The surface that this antibody Fv covers on its target, a STAS/SEC14 domain-containing protein from Hyphomicrobiales, comprises the last helix, the tail that follows it, and a neighbouring strand and loops.

Target: MVSLDIGADAILTLRYLPPYLDSDERAYLDALARIGERAEPYVLLTIFGGRRALSQAGEREQALWFKATKARLSQFCQACAIIRPDADEKTAEIFRRLWPFPIIAGREEEAGRAFLLQHQAAVP

Starting Fv: VH: QVQLVQSGAEVKKPGASVKVSCKAFGYTFTNYLIHWVRQAPGQGLEWVGWINPRRGVTRYAQKFQGRVTMTRDTSISTAYMELSRLRSDDTAVYYCARLVGPRSPVLDSWGQGTMVTVSS VL: DIQMTQSPSSVSASVGDRVTIACQASQYINDYLNWYQQRPGKAPQLLIYKASNLHSGVPSRFSGSGSGTDFTLTINSLQPEDFATYYCQQVYGLSWTFGGGTKLEIK

This is the structural model for those sequences.
């Protein structure tokens, strides 16, 4: 199951959660493309349900996405919270090498949302 | 001009509670987070937490979790910080400050401070 | 929480001197660091935001530099009004912590 939406708290939320379908990899990569095309300020919450297996082609497409979108995310993404069952500070360190904006990683969605709301100085 | 005006000094006994107010002027109160920061006499600045005035959502430093409550009244553009089960090491000046951002997060306007003294 | 370490804790200097104050974060914060000045009995006032940007009305003798974990505030040609306490603050993590402060005193 993959979704990309904005809730009442104005947080752009990507979910990649069980049950997993064969079509989910394509939906996830399409969601990344939509995130990369945003041209207005946002904060990003990413929620992963556990280990996912991208195909080799999917991993390559994701890697190319990070490279192609680095400048645009640096301009418009204000902060990112990464929620995973096995997340720790080492999880965040990987993404901090890629992105200049504040990043946390953790297991609790509420802590991620509080972090992002702090970086959204004015909440619509 | 942006201004934050705080309530007056308080003297309390250990075990009591205190509620400090912070009234905002010169801007749209609900558009900006209010942070609370304290300073014990002769000591440095210590972050306490923040409130989102529009939604009432709060975040507290771990040290204060369970003892601090931040609220607001949007009809009078006022934020509040209540600290319970006071002890002598809560003696400090308590500041409110407005957060501006999001690109460059900064506490750009501070209240004048409220001295809270906790003594037997 | 991200720990912020300032050094020195105090420094004595004369009018006209150059003073450098250091601030170190316990983990990466990019340039999400602010500097504040506090005169005795007064609220803190913003000096520098995002490590190196002077706040409106701050004299050009103040400058900030650094990124990652190591940051510096420099005051060139000290003036009498610069004798105060200086604080760094990280604005990256979940809790926005301050350094312990550096008291700048007249020699």
């Amino acid at each position: 199951m993959v979704s990309l939406d904005i809730g009442a708290d104005a947080i752009l939320t990507l979910r990649y959660l069980p049950p997993y379908l064969d079509s989910d990899e394509r939906a996830y990569l399409d969601a990344l493309a939509r995130i990369g095309e945003r041209a207005e300020p946002y904060v990003l919450l990413t929620i992963f349900g556990g280990r996912r297996a991208l195909s080799q082609a999917g991993e390559r497409e994701q890697a190319l996405w990070f490279k192609a979108t680095k400048a645009r995310l640096s301009q418009f993404c204000q902060a990112c919270a990464i929620i995973r069952p096995d997340a720790d500070e080492k999880t965040a360190e990987i993404f901090r090498r890629l992105w200049p904006f504040p990043i946390i990683a953790g297991r609790e969605e509420e802590a991620g949302r509080a972090f992002l709301l702090q970086h959204q100085a004015a909440v619509p | 001009q942006v201004q934050l005006v705080q309530s007056g000094a308080e003297v309390k006994k250990p075990g009591a509670s205190v509620k400090v107010s912070c009234k905002a002027f010169g801007y749209t109160f609900t558009n900006y987070l209010i942070h609370w920061v304290r300073q014990a006499p002769g000591q440095g600045l210590e972050w306490v937490g923040w409130i989102n005035p529009r939604r009432g959502v709060t975040r507290y430093a771990q040290k204060f979790q369970g003892r601090v409550t931040m609220t607001r009244d949007t009809s009078i553009s006022t934020a509040y910080m209540e600290l319970s089960r006071l002890r002598s090491d809560d003696t400090a000046v308590y500041y409110c400050a407005r957060l501006v951002g999001p690109r460059s997060p900064v506490l750009d306007s501070w209240g004048q401070g409220t001295m809270v003294t906790v003594s037997s | 929480d991200i720990q912020m370490t300032q050094s020195p804790s105090s420094v004595s200097a004369s009018v006209g001197d150059r003073v450098t104050i250091a601030c170190q974060a316990s983990q990466y914060i990019n340039d999400y660091l602010n500097w504040y000045q506090q005169r005795p009995g007064k609220a803190p006032q913003l000096l520098i935001y995002k490590a190196s940007n002077l706040h409106s009305g701050v004299p050009s003798r103040f400058s900030g530099s650094g990124s990652g974990t190591d940051f510096t505030l420099t005051i060139n040609s000290l003036q009498p009004e610069d004798f105060a306490t200086y604080y760094c603050q990280q604005v990256y993590g979940l809790s926005w912590t301050f350094g312990g402060g550096t008291k700048l005193e007249i020699k």

All structures here, and all verdicts on whether binding rises, falls or holds, come from computation rather than measurement. Heavy- and light-chain residues are prefixed H: and L: and numbered sequentially along each chain; target residues have no prefix. Each trial modifies the parent, the best design so far.

## Trial 1

Aspartate goes in place of H:Asn31, which grazes the tail, and tryptophan in place of both H:Arg54 and L:Tyr28. The arginine hydrogen-bonds to the Val123 backbone and rests on Pro124; the tyrosine lies against Arg96. These mutations are expected to reduce affinity. No reliable complex emerges to show why.

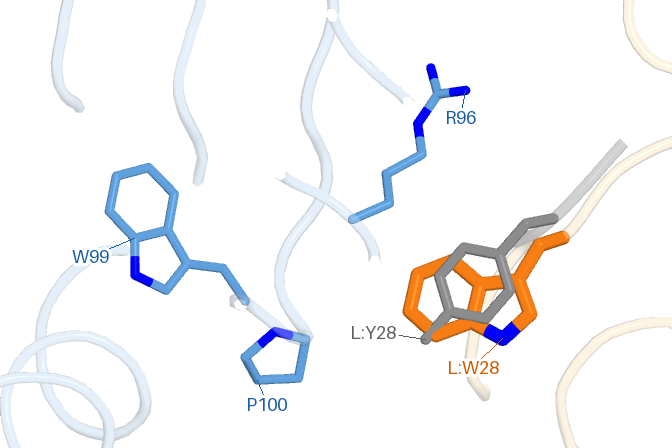
Tryptophan (orange) in place of L:Tyr28 (gray), with target residues Arg96, Trp99 and Pro100 (blue). Dashes in these pictures mark polar contacts in a single prediction; the text counts only contacts that most of the models share.

## Trial 2

This trial puts glycine in place of H:Arg55, which touches Asp9, and glutamate in place of L:Tyr92, which lies against Pro102 and hydrogen-bonds with Arg96, Ile103 and His119. Binding is predicted to diminish. The glutamate forms a salt bridge with Arg96, but the glycine has no stable partner, and light-chain hydrogen bonds to Pro100, Gln118 and His119 disappear. The charge pair apparently cannot repay those losses.

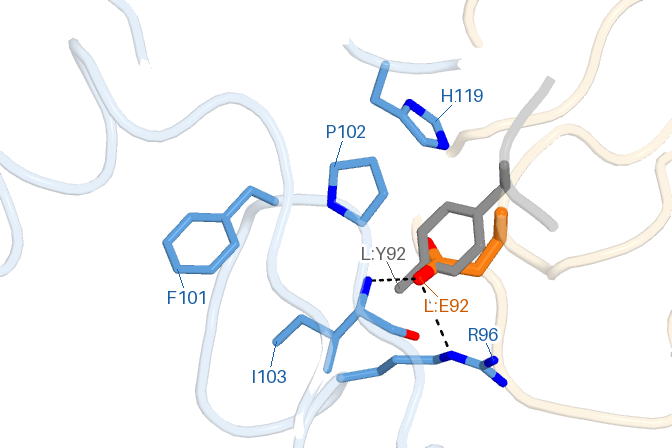
Glutamate in place of L:Tyr92, with Arg96, Pro102, Ile103 and His119.

## Trial 3

Threonine stands in place of L:Tyr32, which sits against Phe101 and Pro102, and glutamine in place of L:Val91, which brushes His119. The pair is expected to reduce affinity sharply. The variant cannot be confidently positioned; losing a ring that covers a nonpolar loop may contribute.

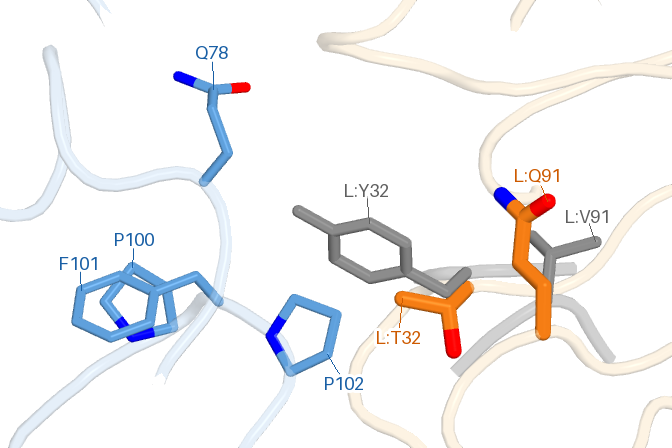
Threonine in place of L:Tyr32 and glutamine in place of L:Val91, overlaid on the parent's pose beside Pro100, Phe101 and Pro102.

## Trial 4

The mutations are leucine in place of H:Arg55, beside Asp9, and serine in place of L:Gly93, whose backbone hydrogen-bonds to Gln118. Together they are predicted to diminish binding greatly. With no dependable structure, the cause stays open.

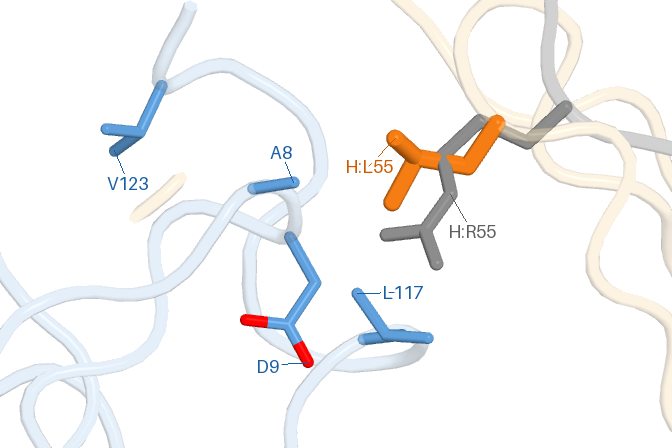
Leucine in place of H:Arg55, with Asp9, Leu117 and Val123.

## Trial 5

Phenylalanine goes in place of H:Asn52 and tryptophan in place of H:Arg54, both neighbours of Val123. Threonine replaces H:Arg103, which hydrogen-bonds to the Gln75 backbone. A large reduction in affinity is expected. The binding geometry is uncertain, though two bulky rings might crowd the tail.

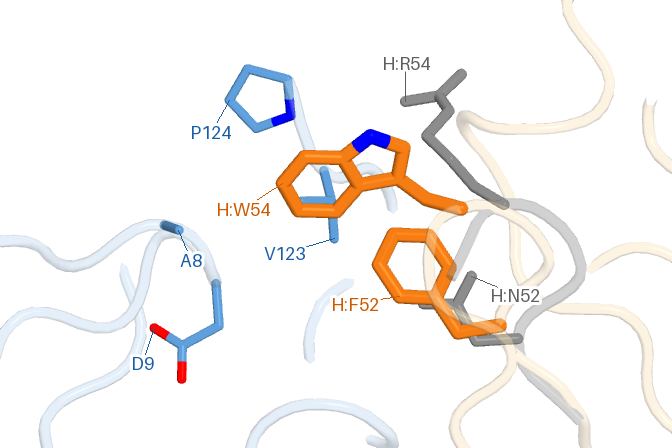
Phenylalanine in place of H:Asn52 and tryptophan in place of H:Arg54, with Asp9, Val123 and Pro124.

## Trial 6

Tyrosine appears in place of both H:Arg54, at the tail, and H:Pro102, against Gln78. Serine replaces L:Trp96, which covers Gln118 and His119. This set is predicted to diminish binding severely. No trustworthy arrangement results, plausibly in part because serine cannot supply tryptophan's broad face to the helix.

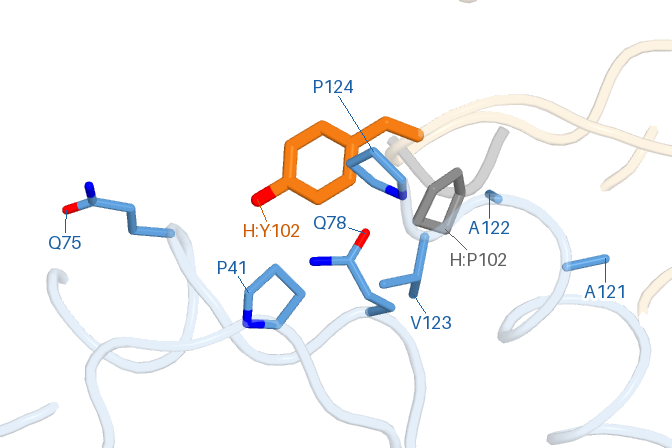
Tyrosine in place of H:Pro102, with Gln75, Gln78 and Ala121 through Pro124.

## Trial 7

Histidine goes in place of H:Asn52, which touches Val123, and leucine in place of H:Arg55, which touches Asp9. The combination is expected to enhance affinity and becomes the parent.

Both new side chains meet Leu117, and the leucine keeps the Asp9 contact. H:Val57 also reaches Leu117, H:Trp50 gains Ala114 and H:Leu99 gains Gln118, although L:Tyr92 loses its bond to Ile103. Fuller burial of the helix's nonpolar face probably helps. The same leucine appears in trial 4, so its accompanying mutation seems to matter.

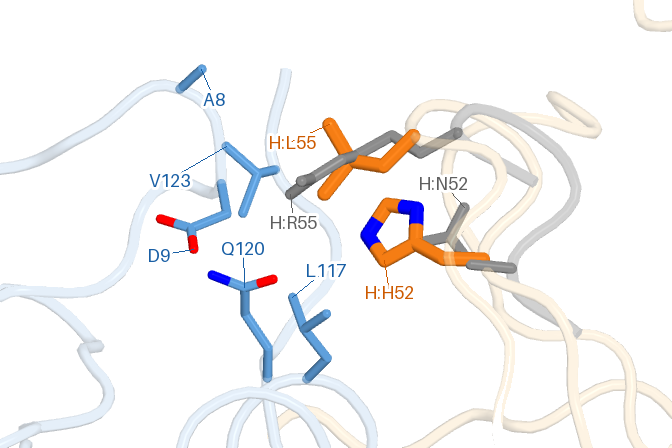
Histidine in place of H:Asn52 and leucine in place of H:Arg55, with Asp9, Leu117 and Val123.

## Trial 8

This variant has tyrosine in place of H:Leu33, against Gln118; methionine in place of L:Tyr32, against Phe101 and Pro102; and histidine in place of L:Tyr92, against Arg96 and Pro102. Predicted binding diminishes steeply. The new contacts cannot be trusted, but crowding at the helix and loss of the light-chain tyrosines are both possible causes.

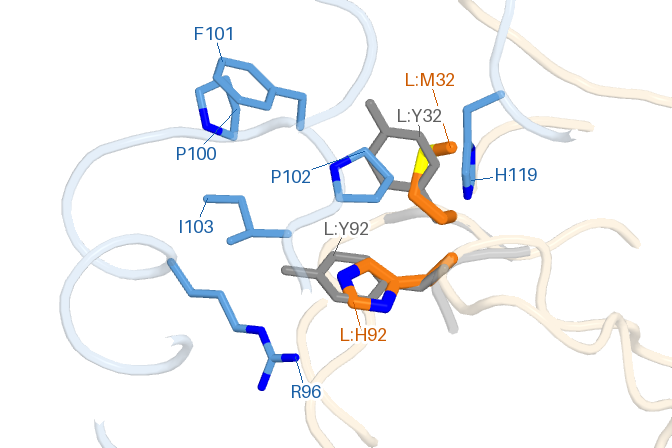
Histidine in place of L:Tyr92 and methionine in place of L:Tyr32, overlaid on the parent's pose beside Arg96, Phe101 and Pro102.

## Trial 9

Tyrosine stands in place of H:His52, which rests on Leu117, and asparagine in place of L:Trp96, which covers Gln118 and His119. These mutations are expected to reduce affinity greatly, and the model settles on no convincing complex. As in trial 6, a small polar residue replaces the tryptophan, suggesting that its ring matters.

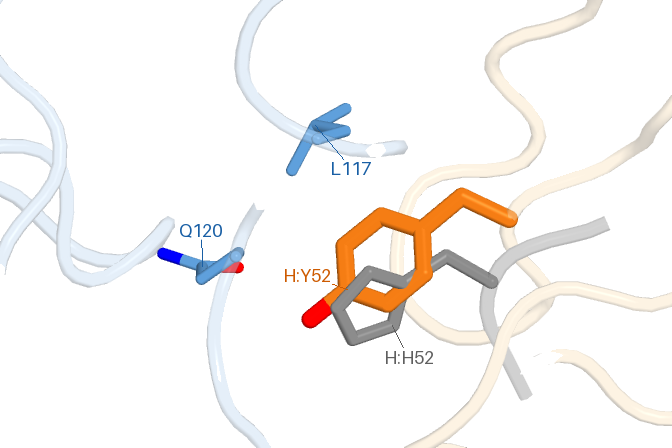
Tyrosine in place of H:His52, with Leu117 and Gln120.

## Trial 10

Serine goes in place of H:Arg54, now only skimming the tail; proline in place of H:Leu55, against Asp9 and Leu117; and tryptophan in place of L:Tyr32, against Phe101 and Pro102. The trio is predicted to diminish binding sharply. Its placement is unresolved; proline may distort the loop, or the larger ring may fit poorly.

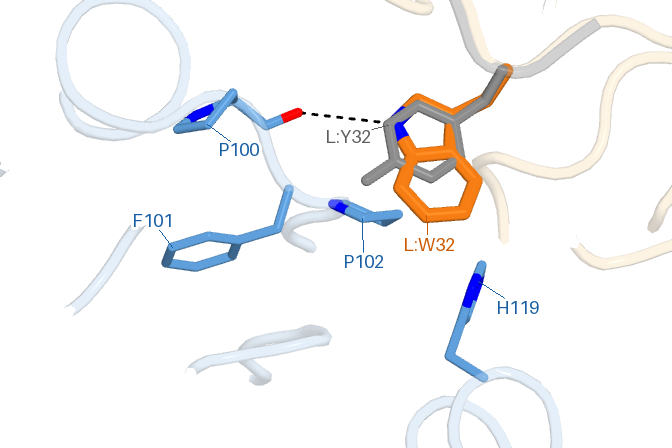
Tryptophan in place of L:Tyr32, with Pro100, Phe101 and Pro102.

## Trial 11

Asparagine appears in place of H:Trp50, which spans Ala114, Leu117 and Gln118. Valine replaces H:Arg54 and histidine replaces H:Arg103, which lightly touch the tail and Gln78, respectively. Reduced affinity is expected. The asparagine retains a hydrogen bond to Gln118 but none of the tryptophan's packing, while the other two positions contribute little contact. A hydrogen bond alone probably cannot substitute for the buried surface.

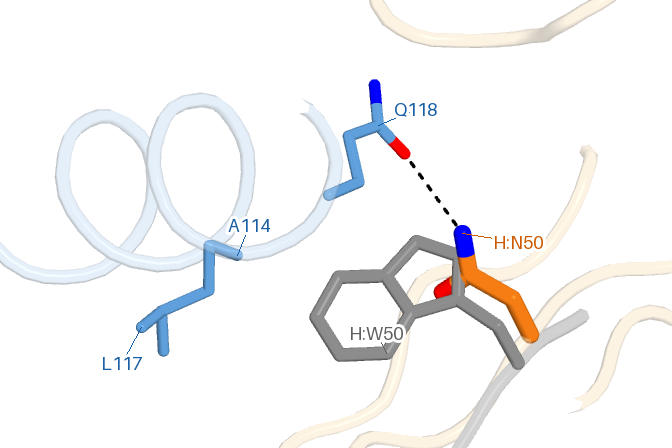
Asparagine in place of H:Trp50, with Ala114, Leu117 and Gln118.

## Trial 12

Tyrosine goes in place of H:Leu33 and histidine in place of H:Leu99, both against Gln118. Another tyrosine replaces H:Arg103, which grazes Gln78. The mutations are predicted to diminish binding greatly.

H:Tyr33 and H:His99 hydrogen-bond to the helix backbone, and H:Tyr103 settles against Gln78, but H:His52 and H:Leu55 leave Leu117. The larger residues may displace that nonpolar packing, although the contacts do not fully explain so large a change.

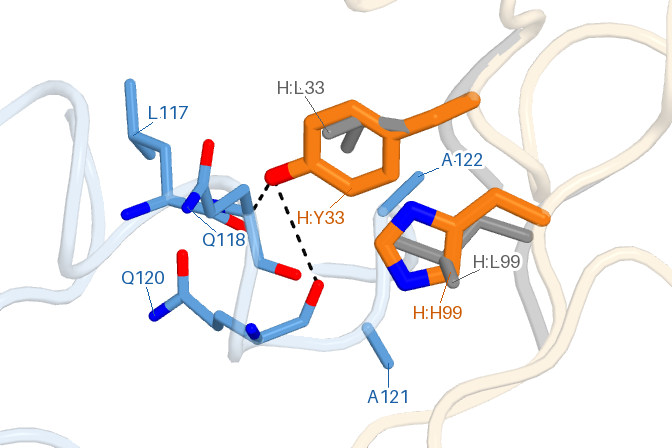
Tyrosine in place of H:Leu33 and histidine in place of H:Leu99, with Leu117, Gln118 and Ala122.

## Trial 13

Lysine stands in place of H:Arg59, which brushes Ala114; methionine in place of H:Pro102, which now brushes Gln78 and Ala121; and serine in place of L:Gly93, whose backbone bonds to Gln118. This set is predicted to boost binding and is carried forward.

The mutated residues gain no contacts, and the serine keeps the backbone bond. Elsewhere, H:Tyr32 engages Pro124 and the Val123 backbone, H:Leu99 reaches Ala121, and L:Leu94 leaves Ile104. The benefit may be indirect, through a better-seated tail.

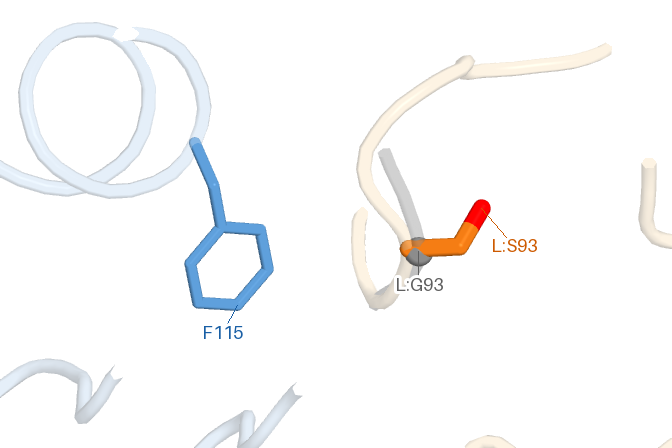
Serine in place of L:Gly93, with Phe115.

## Trial 14

Arginine goes in place of H:Gly101, which bonds backbone to backbone with Ala122, and leucine in place of H:Met102, which lacks a stable partner. Glycine returns in place of L:Ser93, whose backbone bonds to Gln118. Enhanced affinity is expected, making this variant the parent.

The arginine preserves the Ala122 bond while lying against Gln78 and Ala121, and the leucine meets Pro124. This added packing plausibly outweighs the loss of light-chain backbone bonds to Gln118 and His119.

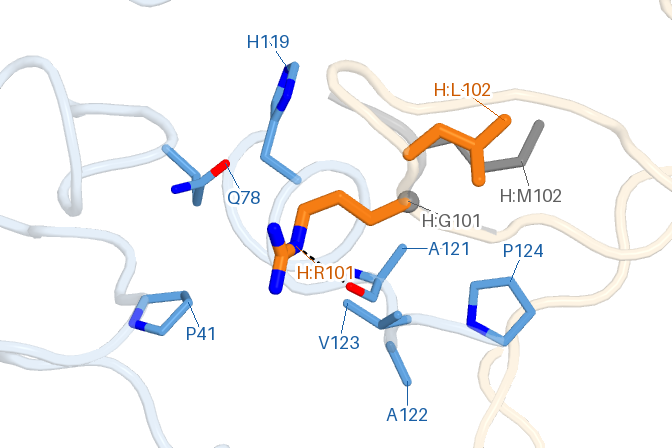
Arginine in place of H:Gly101 and leucine in place of H:Met102, with Gln78, Ala121, Ala122 and Pro124.

## Trial 15

Valine appears in place of H:Leu33, against Gln118; aspartate in place of L:Asn30, bonded to the Pro100 backbone; and asparagine in place of L:Tyr32, against Phe101 and Pro102. Binding is predicted to diminish severely. No credible complex is available, but aspartate cannot donate asparagine's hydrogen bond, and the smaller side chains may leave gaps.

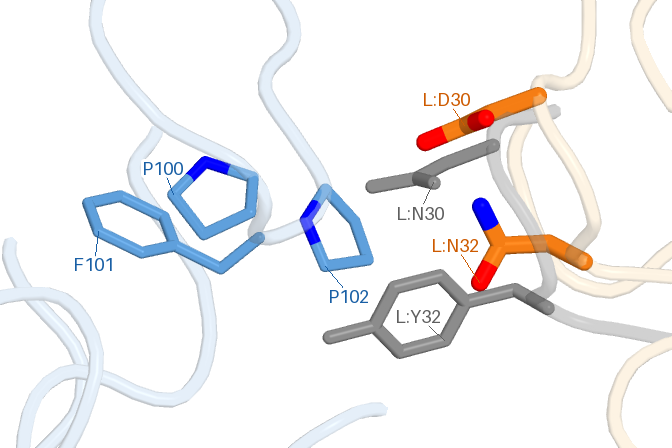
Asparagine in place of L:Tyr32 and aspartate in place of L:Asn30, with Pro100, Phe101 and Pro102.

## What the predictions favor

The best design of the series comes from trial 14: VH: QVQLVQSGAEVKKPGASVKVSCKAFGYTFTNYLIHWVRQAPGQGLEWVGWIHPRLGVTKYAQKFQGRVTMTRDTSISTAYMELSRLRSDDTAVYYCARLVRLRSPVLDSWGQGTMVTVSS VL: DIQMTQSPSSVSASVGDRVTIACQASQYINDYLNWYQQRPGKAPQLLIYKASNLHSGVPSRFSGSGSGTDFTLTINSLQPEDFATYYCQQVYGLSWTFGGGTKLEIK

It differs from the start by H:His52, H:Leu55, H:Lys59, H:Arg101 and H:Leu102, which together are expected to enhance affinity greatly.

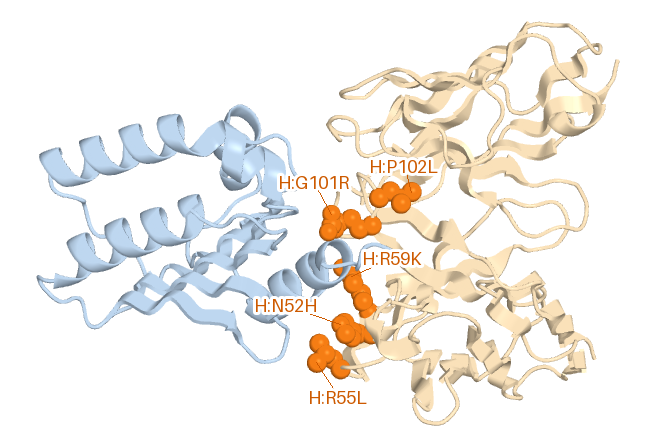
The final complex, with the target pale blue, the binder pale orange and side chains that differ from the start as orange spheres.

Because mutations come in groups, preferences at single positions are inferences. On the helix, the predictions favor broad rings at H:Trp50 and L:Trp96, leucines at H:Leu33 and H:Leu99 around Gln118, and cover for Leu117 from H:His52 and H:Val57, with H:Leu55 nearby at Asp9. Along the tail, they favor backbone hydrogen bonds and packing from H:Tyr32 and H:Arg101, with aliphatic H:Leu102 on Pro124. Around Arg96 and Pro100 through Pro102, they favor the rings of L:Tyr32 and L:Tyr92 and a hydrogen-bond donor at L:Asn30.

They disfavor small polar replacements for the interface aromatics, bulkier residues around Gln118, and new salt bridges or hydrogen bonds gained at the expense of existing packing.